# Reading a Minibinder Interface, Mutation by Mutation

The target is a PIN domain-containing protein from Gammaproteobacteria.

Target sequence: MDGIDTSVLIRYLVKDDLSQYQQALTLLKALPKIYLSPIVLVETAWVLSHFYKVKADKQCNKLRELLCLDCIMTDDRQAVLSAIEDYANGYDFADAMIGHHNTLKKCKTTWTFDRKASKLAEFSRIETPLSS

Starting minibinder sequence: SRTLADIAREKARQLEREAEGLTTKEKLELAYERKRKLQRAIEDSLRANGRDPDEYFGEILAAFKLFLKLAGEISDRVAAAERAQ

The predicted pose of the binder on its target:
């Protein structure tokens, strides 16, 4: 089983370099199984946001279509789809991926200092001591 | 000893310094390179401490998220300062 990195995935999703897009498409058609790590998925969303200014709802459409391809392999497809839906609902994608990954590892919760991350069901916020 | 978060912060500062004066495309290619070096540095640190990176993936992902957050915040502050001129 082969993997692809973010640079290849971005060319495929954005098509801003037609030569590299065609090379990426040829690779996706030739390989029976292609692994996308959580790191690559999180980086892809970051690149789409910061370099291409793609809104989260449109990113989620691209990611859902990507996961429909039979050759695409992830650690747990349902966990990734759940993180994509959290992202579509306004949550941070990296936090959603972390939370669902830790749930796969049987964590009862993921503790965080980050107020925004704690809004996800998989997280709990560390509070100051009761009297502070 | 260095935490995974310390490694991520170091790589984000390196990216900020090296990205000065680069075009958007050059910044993206540099960010890809620094991400790959971050992954290697984290895995090397875990192995040097007798830890299997596959068993620490949640912590690796958290460190990578910190790297991206810092890289984005630095870029946003620089862009905002340039627009204010």

All structures and effects on binding here are predictions rather than measurements, and they may be mistaken.

## 1. p.Tyr32Phe

The starting design is our first template, the best design so far, on which a mutation is made and judged. Its Tyr32, in helix 2, rests against target Thr6, Ser7 and Glu43. What happens when p.Tyr32Phe removes the hydroxyl?

The variant ranks worse, so tyrosine stays. Phe32 keeps Thr6 and Ser7 but trades Glu43 for target Ile10, and binder Ala31 and Phe64 lose some packing. The hydroxyl may suit this partly polar patch.

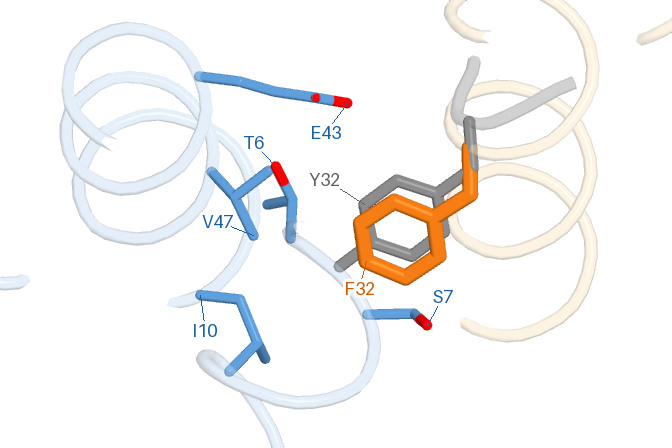
Binder p.Tyr32Phe, with the old side chain gray, the new one orange, and target Thr6, Ser7, Ile10, Glu43 and Val47 blue. Each close-up shows one of several predicted models, with close polar atoms joined by dashes; only those that persist from model to model count as bonds in the text.

## 2. p.Leu28Ile

Binder Leu28, in helix 2, nestles among target Val47, Phe51 and Tyr52. Does the target distinguish it from its isomer, introduced by p.Leu28Ile?

It appears to: the variant ranks far worse, with no reliably modelled complex, and is dropped. Isoleucine branches closer to the backbone, which probably spoils the fit despite its similar hydrophobicity.

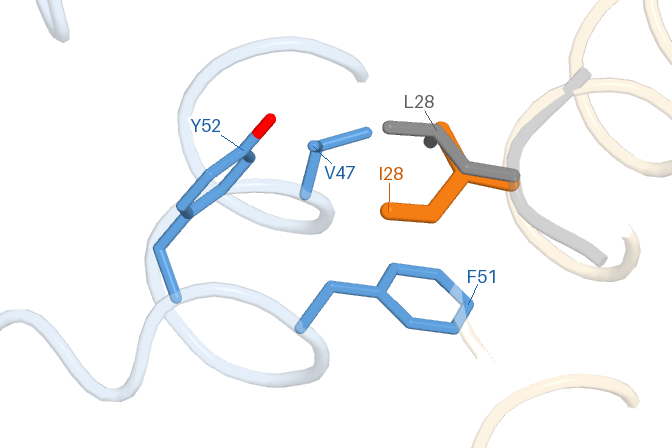
Binder p.Leu28Ile beside target Val47, Phe51 and Tyr52.

## 3. p.Phe64Asp

In helix 3, binder Phe64 lies against target Ile39, Val42 and Glu43. How does a small acid fare there, with p.Phe64Asp?

The mutation is predicted to be severely damaging, and the binder's placement becomes uncertain. Aspartate presumably gives up hydrophobic packing while bringing negative charge near Glu43. The template keeps Phe64.

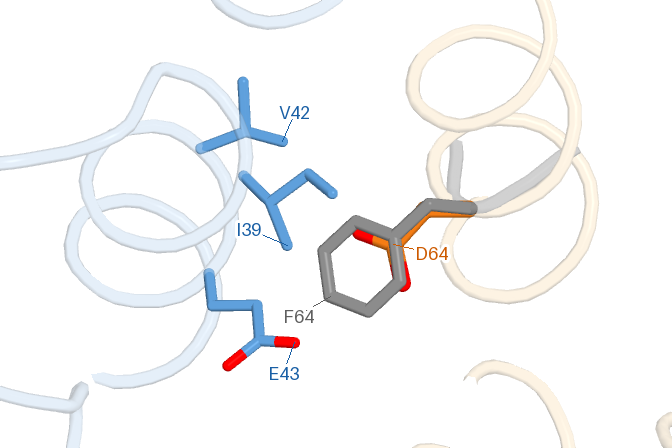
Binder p.Phe64Asp with target Ile39, Val42 and Glu43.

## 4. p.Ala31Phe

Binder Ala31, in helix 2, touches target Trp46. What follows when p.Ala31Phe adds a ring to its methyl group?

The design ranks better and becomes the template. Phe31 reaches target Glu43, Val47 and Phe51 as well as Trp46, so it likely fills space that alanine leaves empty. Elsewhere, binder Lys25 no longer sits near the like charge of target Arg11, while binder Leu68 loses target Val42.

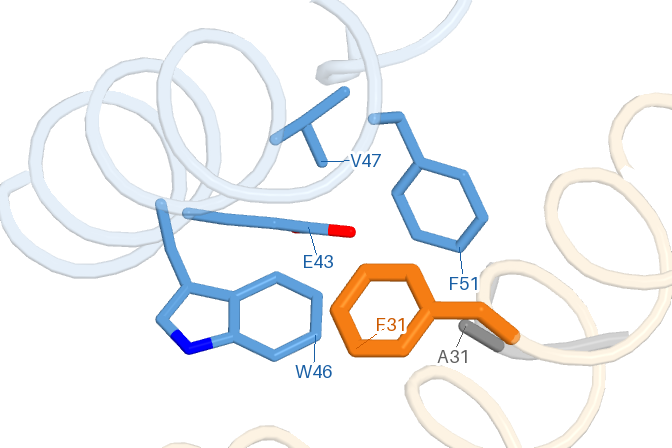
Binder p.Ala31Phe among target Glu43, Trp46, Val47 and Phe51.

## 5. p.Leu68His

Binder Leu68, in helix 3, leans on target Trp46 and shares a backbone hydrogen bond with it. What does the polar ring of p.Leu68His do?

It is predicted to be tolerated, ranking about level, and leucine stays. His68 retains the Trp46 interactions, meets target Val42 and hydrogen-bonds to target Glu43. Binder Gln39, Phe57 and Phe64 each lose some packing, which may cancel those gains.

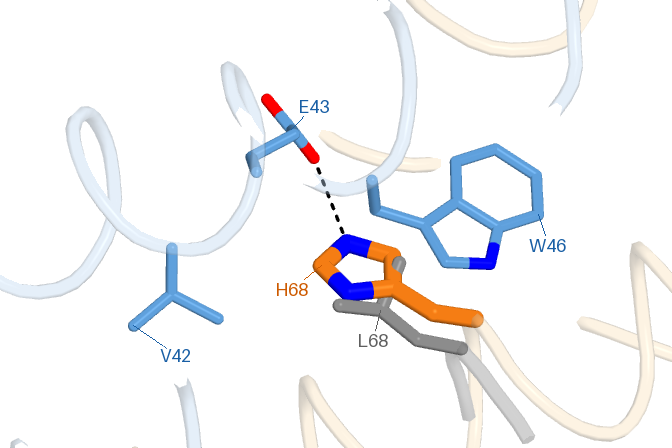
Binder p.Leu68His near target Val42, Glu43 and Trp46.

## 6. p.Thr24Met

Binder Thr24, in helix 2, only grazes target Phe51. Does the longer side chain of p.Thr24Met change the ranking?

Hardly at all, and the template is unchanged. Met24 does settle against target Phe51 and Tyr52, but contact at the edge of the interface may not repay the cost of ordering a flexible side chain.

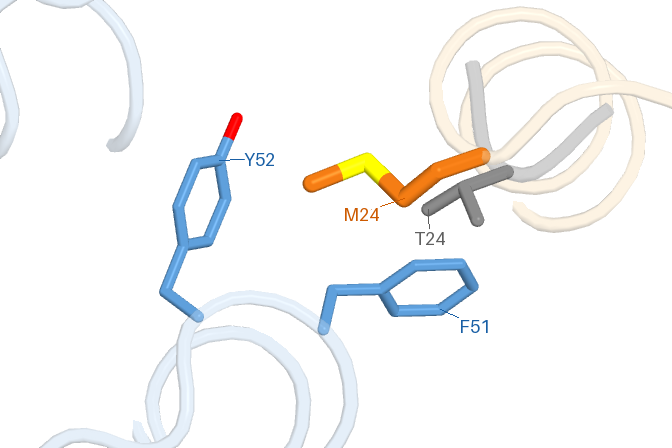
Binder p.Thr24Met beside target Phe51 and Tyr52.

## 7. p.Phe64Trp

Return to binder Phe64 and its target neighbours Ile39, Val42 and Glu43. What should we expect from p.Phe64Trp, which enlarges the aromatic group?

This variant ranks far worse and is set aside, with no trustworthy bound arrangement. Aromatic character alone seems insufficient, and the indole may be too bulky for the space.

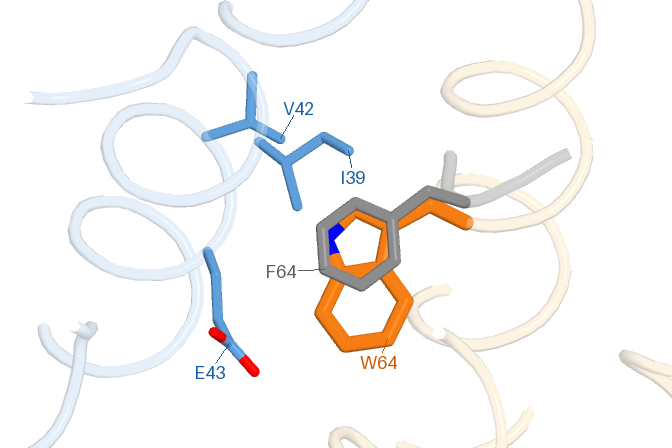
Binder p.Phe64Trp with target Ile39, Val42 and Glu43.

## 8. p.Phe64Ala

With p.Phe64Ala, the same binder ring facing target Ile39, Val42 and Glu43 gives way to a small, helix-friendly residue. Where does that leave the design?

Far worse in rank, and again without a dependable model of the complex. Alanine probably leaves a hollow. Together, the acidic, larger and smaller replacements suggest that the site needs the size and shape of phenylalanine, which stays.

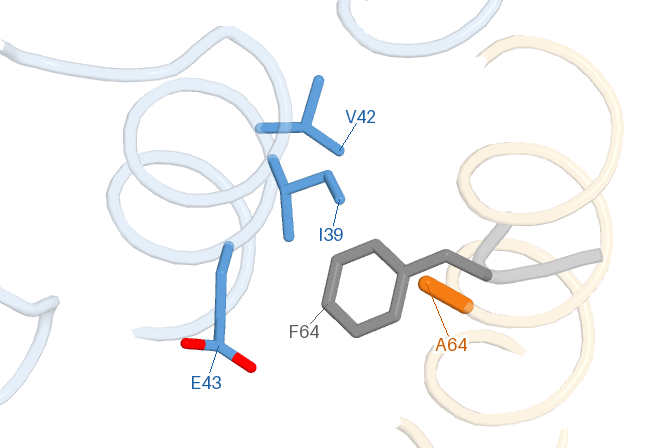
Binder p.Phe64Ala facing target Ile39, Val42 and Glu43.

## 9. p.Leu28Phe

Binder Leu28 contacts target Val47 and the rings of Phe51 and Tyr52. How is another ring received there, through p.Leu28Phe?

It is predicted to be highly damaging, and the binder cannot be placed with confidence. Since isoleucine also fares badly, the likely requirement is leucine's particular shape. Leu28 remains.

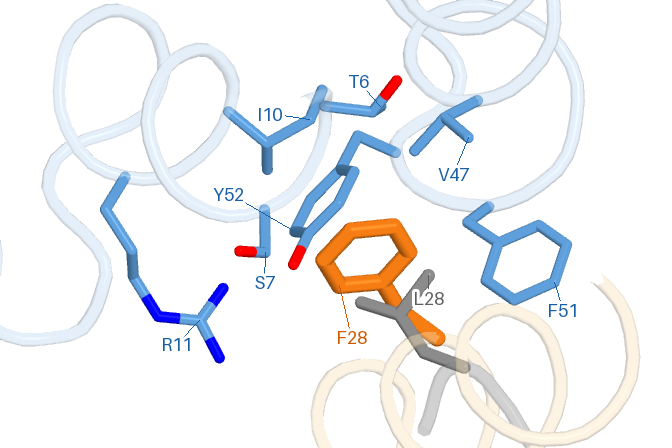
Binder p.Leu28Phe amid target residues including Ile10, Val47, Phe51 and Tyr52.

## 10. p.Tyr32Phe

The template now carries Phe31, and its neighbouring Tyr32 touches target Thr6 and Ser7. How does p.Tyr32Phe behave in this setting?

It ranks far worse, a steeper fall than in trial 1, and leaves no reliable contacts to interpret. Tyrosine is kept. Its hydroxyl appears useful in both backgrounds, though the cost of removing it seems to depend on the adjacent residue.

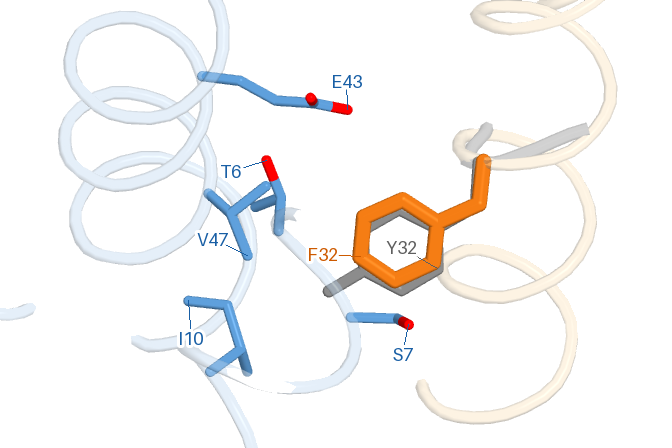
Binder p.Tyr32Phe with target Thr6, Ser7, Ile10, Glu43 and Val47.

## 11. p.Leu61Tyr

Binder Leu61, in helix 3, sits among target Pro38, Ile39, Met97 and Ile98. What comes of offering this nonpolar cluster a phenol, with p.Leu61Tyr?

The mutation is predicted to be very damaging, and no convincing complex emerges. Tyrosine is plausibly too long, and burying its hydroxyl without a partner would add a penalty. The template retains leucine.

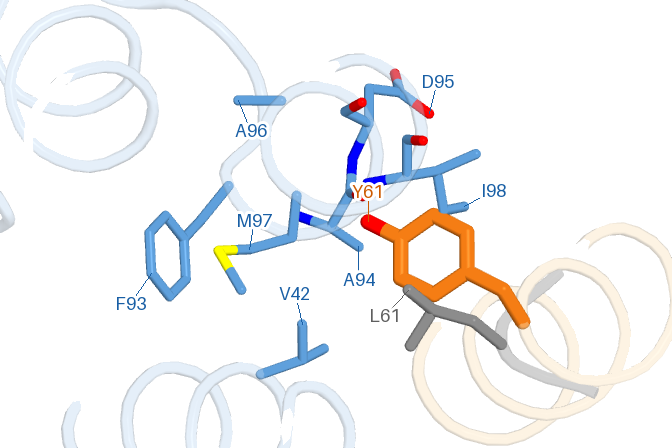
Binder p.Leu61Tyr, superimposed on the earlier design's pose, with target residues including Val42, Ala94, Met97 and Ile98.

## 12. p.Phe57Met

One turn earlier in helix 3, binder Phe57 meets target Pro38, Ile39 and His101. What if p.Phe57Met exchanges its rigid ring for a flexible chain?

The variant ranks better and is carried forward as the template. Met57 has the same partners, while binder Ile60 now reaches target Ile39 and binder Lys65 rests against target Asp95. A more pliable residue may let the helix seat more closely.

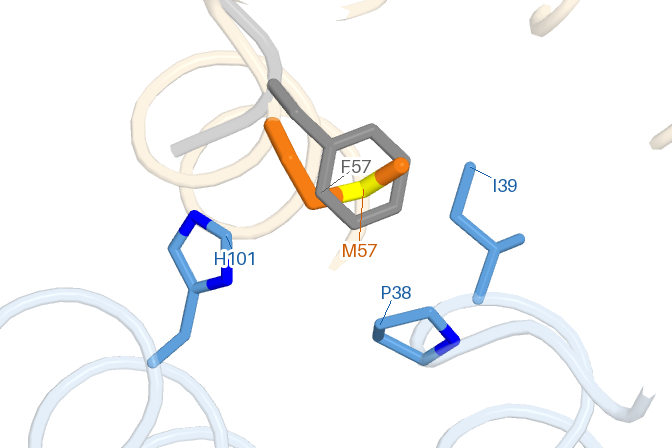
Binder p.Phe57Met beside target Pro38, Ile39 and His101.

## 13. p.Lys27Phe

Binder Lys27, in helix 2, lies along target Phe51. How does p.Lys27Phe, replacing a charged chain with an aromatic ring, compare?

It is predicted to be advantageous and joins the template. Phe27 also contacts Phe51, perhaps giving it a broader nonpolar partner than lysine does. The gain comes even though binder Phe31 loses touch with target Val47 and Phe51.

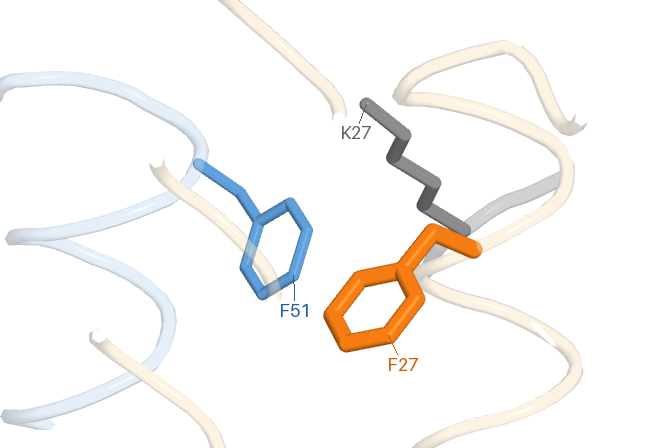
Binder p.Lys27Phe next to target Phe51.

## 14. p.Gly58Lys

Binder Gly58, in helix 3, makes only glancing contact with target Ile98, His101 and Asn102. What is the effect of giving it a side chain, through p.Gly58Lys?

The design ranks worse, so glycine stays. Lys58 rests against Asn102, which does not itself explain the decline. Lysine usually favors a helix more than glycine does, but a long, charged chain may be awkward this close to the target.

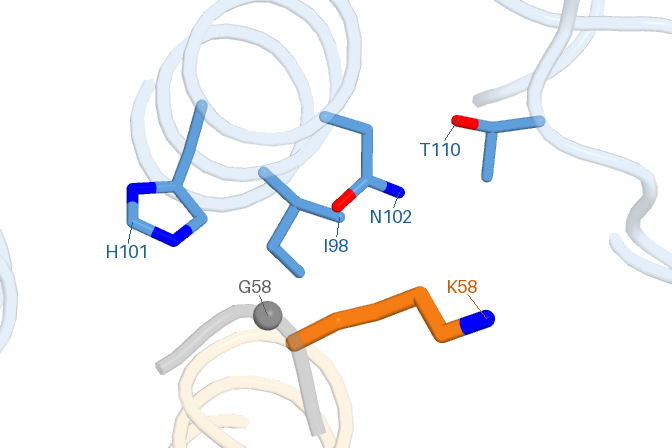
Binder p.Gly58Lys near target Ile98, His101, Asn102 and Thr110.

## 15. p.Lys65Ile

Binder Lys65, in helix 3, lies against target Ala94 and Asp95 and forms salt bridges with Asp95 and Asp114. What happens when p.Lys65Ile makes this position hydrophobic?

It ranks far worse and is not kept. Ile65 touches target Ala94 and Ile98, but the salt bridges vanish, and binder Phe64 loses target Val42. Unlike the lysine replaced in trial 13, this one has acidic partners, so its charge probably matters.

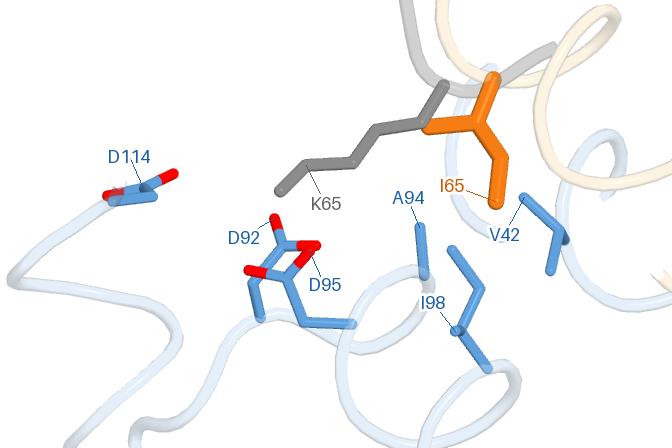
Binder p.Lys65Ile with target residues including Ala94, Asp95, Ile98 and Asp114.

## 16. p.Ser75Met

Farther along helix 3, binder Ser75 just brushes target Phe51. What does extending it with p.Ser75Met bring?

The ranking is essentially unchanged, and serine remains. Met75 reaches target His50 and Phe51, but as in trial 6, extra packing at the periphery seems to add little.

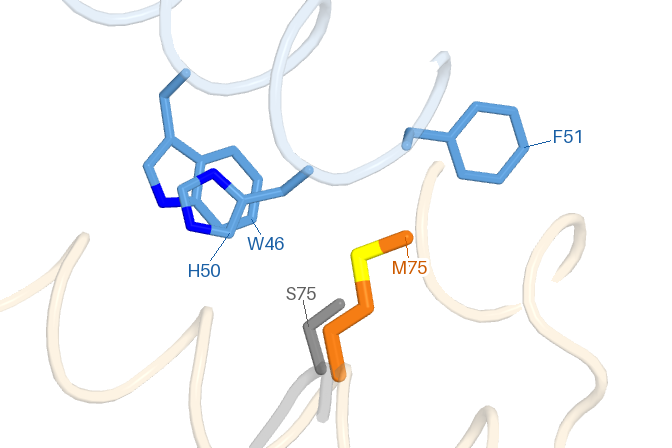
Binder p.Ser75Met near target Trp46, His50 and Phe51.

## 17. p.Leu68Met

Binder Leu68 still meets target Trp46 through packing and a backbone hydrogen bond. How does the unbranched chain of p.Leu68Met fare?

It is predicted to be tolerated, with no clear gain, so the template stands. Met68 touches target Glu43 and Trp46 without the hydrogen bond. Binder Ser75 gains packing while Phe64 and Lys65 lose some, possibly an even exchange.

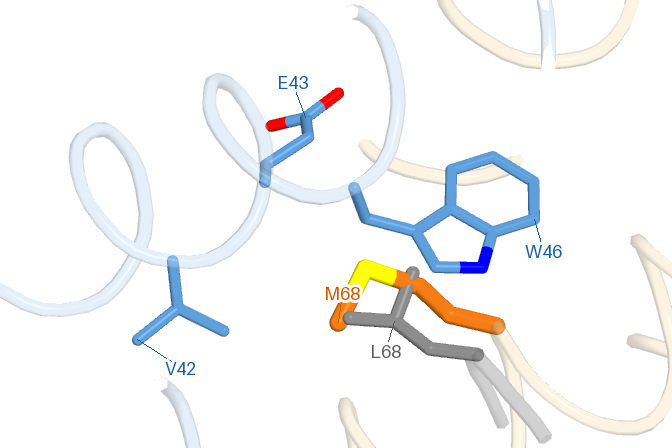
Binder p.Leu68Met beside target Val42, Glu43 and Trp46.

## 18. p.Phe27Leu

Binder Phe27 sits against target Phe51. What happens when p.Phe27Leu keeps the position nonpolar but removes its ring?

The two designs rank about the same, and Phe27 is retained. Leu27 still contacts Phe51, and binder Phe31 regains target Val47. The benefit in trial 13 therefore probably reflects hydrophobicity or the removal of charge, rather than any need for an aromatic ring.

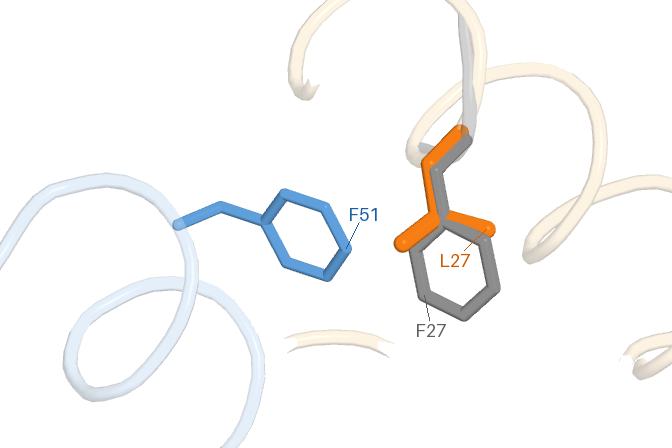
Binder p.Phe27Leu next to target Phe51.

## What this target wants from a binder

The best design overall carries p.Lys27Phe, p.Ala31Phe and p.Phe57Met. It ranks far better than the start, and its interface is predicted with confidence.

Its sequence: SRTLADIAREKARQLEREAEGLTTKEFLELFYERKRKLQRAIEDSLRANGRDPDEYMGEILAAFKLFLKLAGEISDRVAAAERAQ

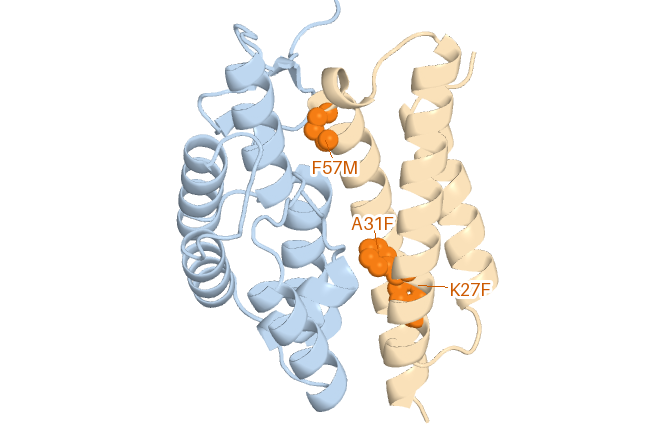
The whole final complex, with the target pale blue, the binder pale orange and side chains that differ from the start as orange spheres.

The predictions favor a closely fitted hydrophobic core: binder Leu28 against target Val47, Phe51 and Tyr52; binder Leu61 against target Pro38, Ile39 and Ile98; and binder Phe64 against target Ile39, Val42 and Glu43. Beside that core they favor polar groups, namely the hydroxyl of binder Tyr32, whose side chain meets target Thr6 and Ser7, and the charge of binder Lys65, paired with target Asp95 and Asp114.

The predicted gains come from a large ring at binder position 31 beside target Trp46, a flexible methionine at 57, and a nonpolar residue, phenylalanine or leucine, at 27 facing target Phe51. Binder positions 24, 68 and 75 accept the replacements tried, but new contacts there bring no clear benefit.

The predictions argue against reshaping binder Leu28, Leu61 or Phe64, even with seemingly conservative mutations, and against removing the Tyr32 hydroxyl, trading the Lys65 salt bridges for hydrophobic contact, or putting lysine in place of Gly58.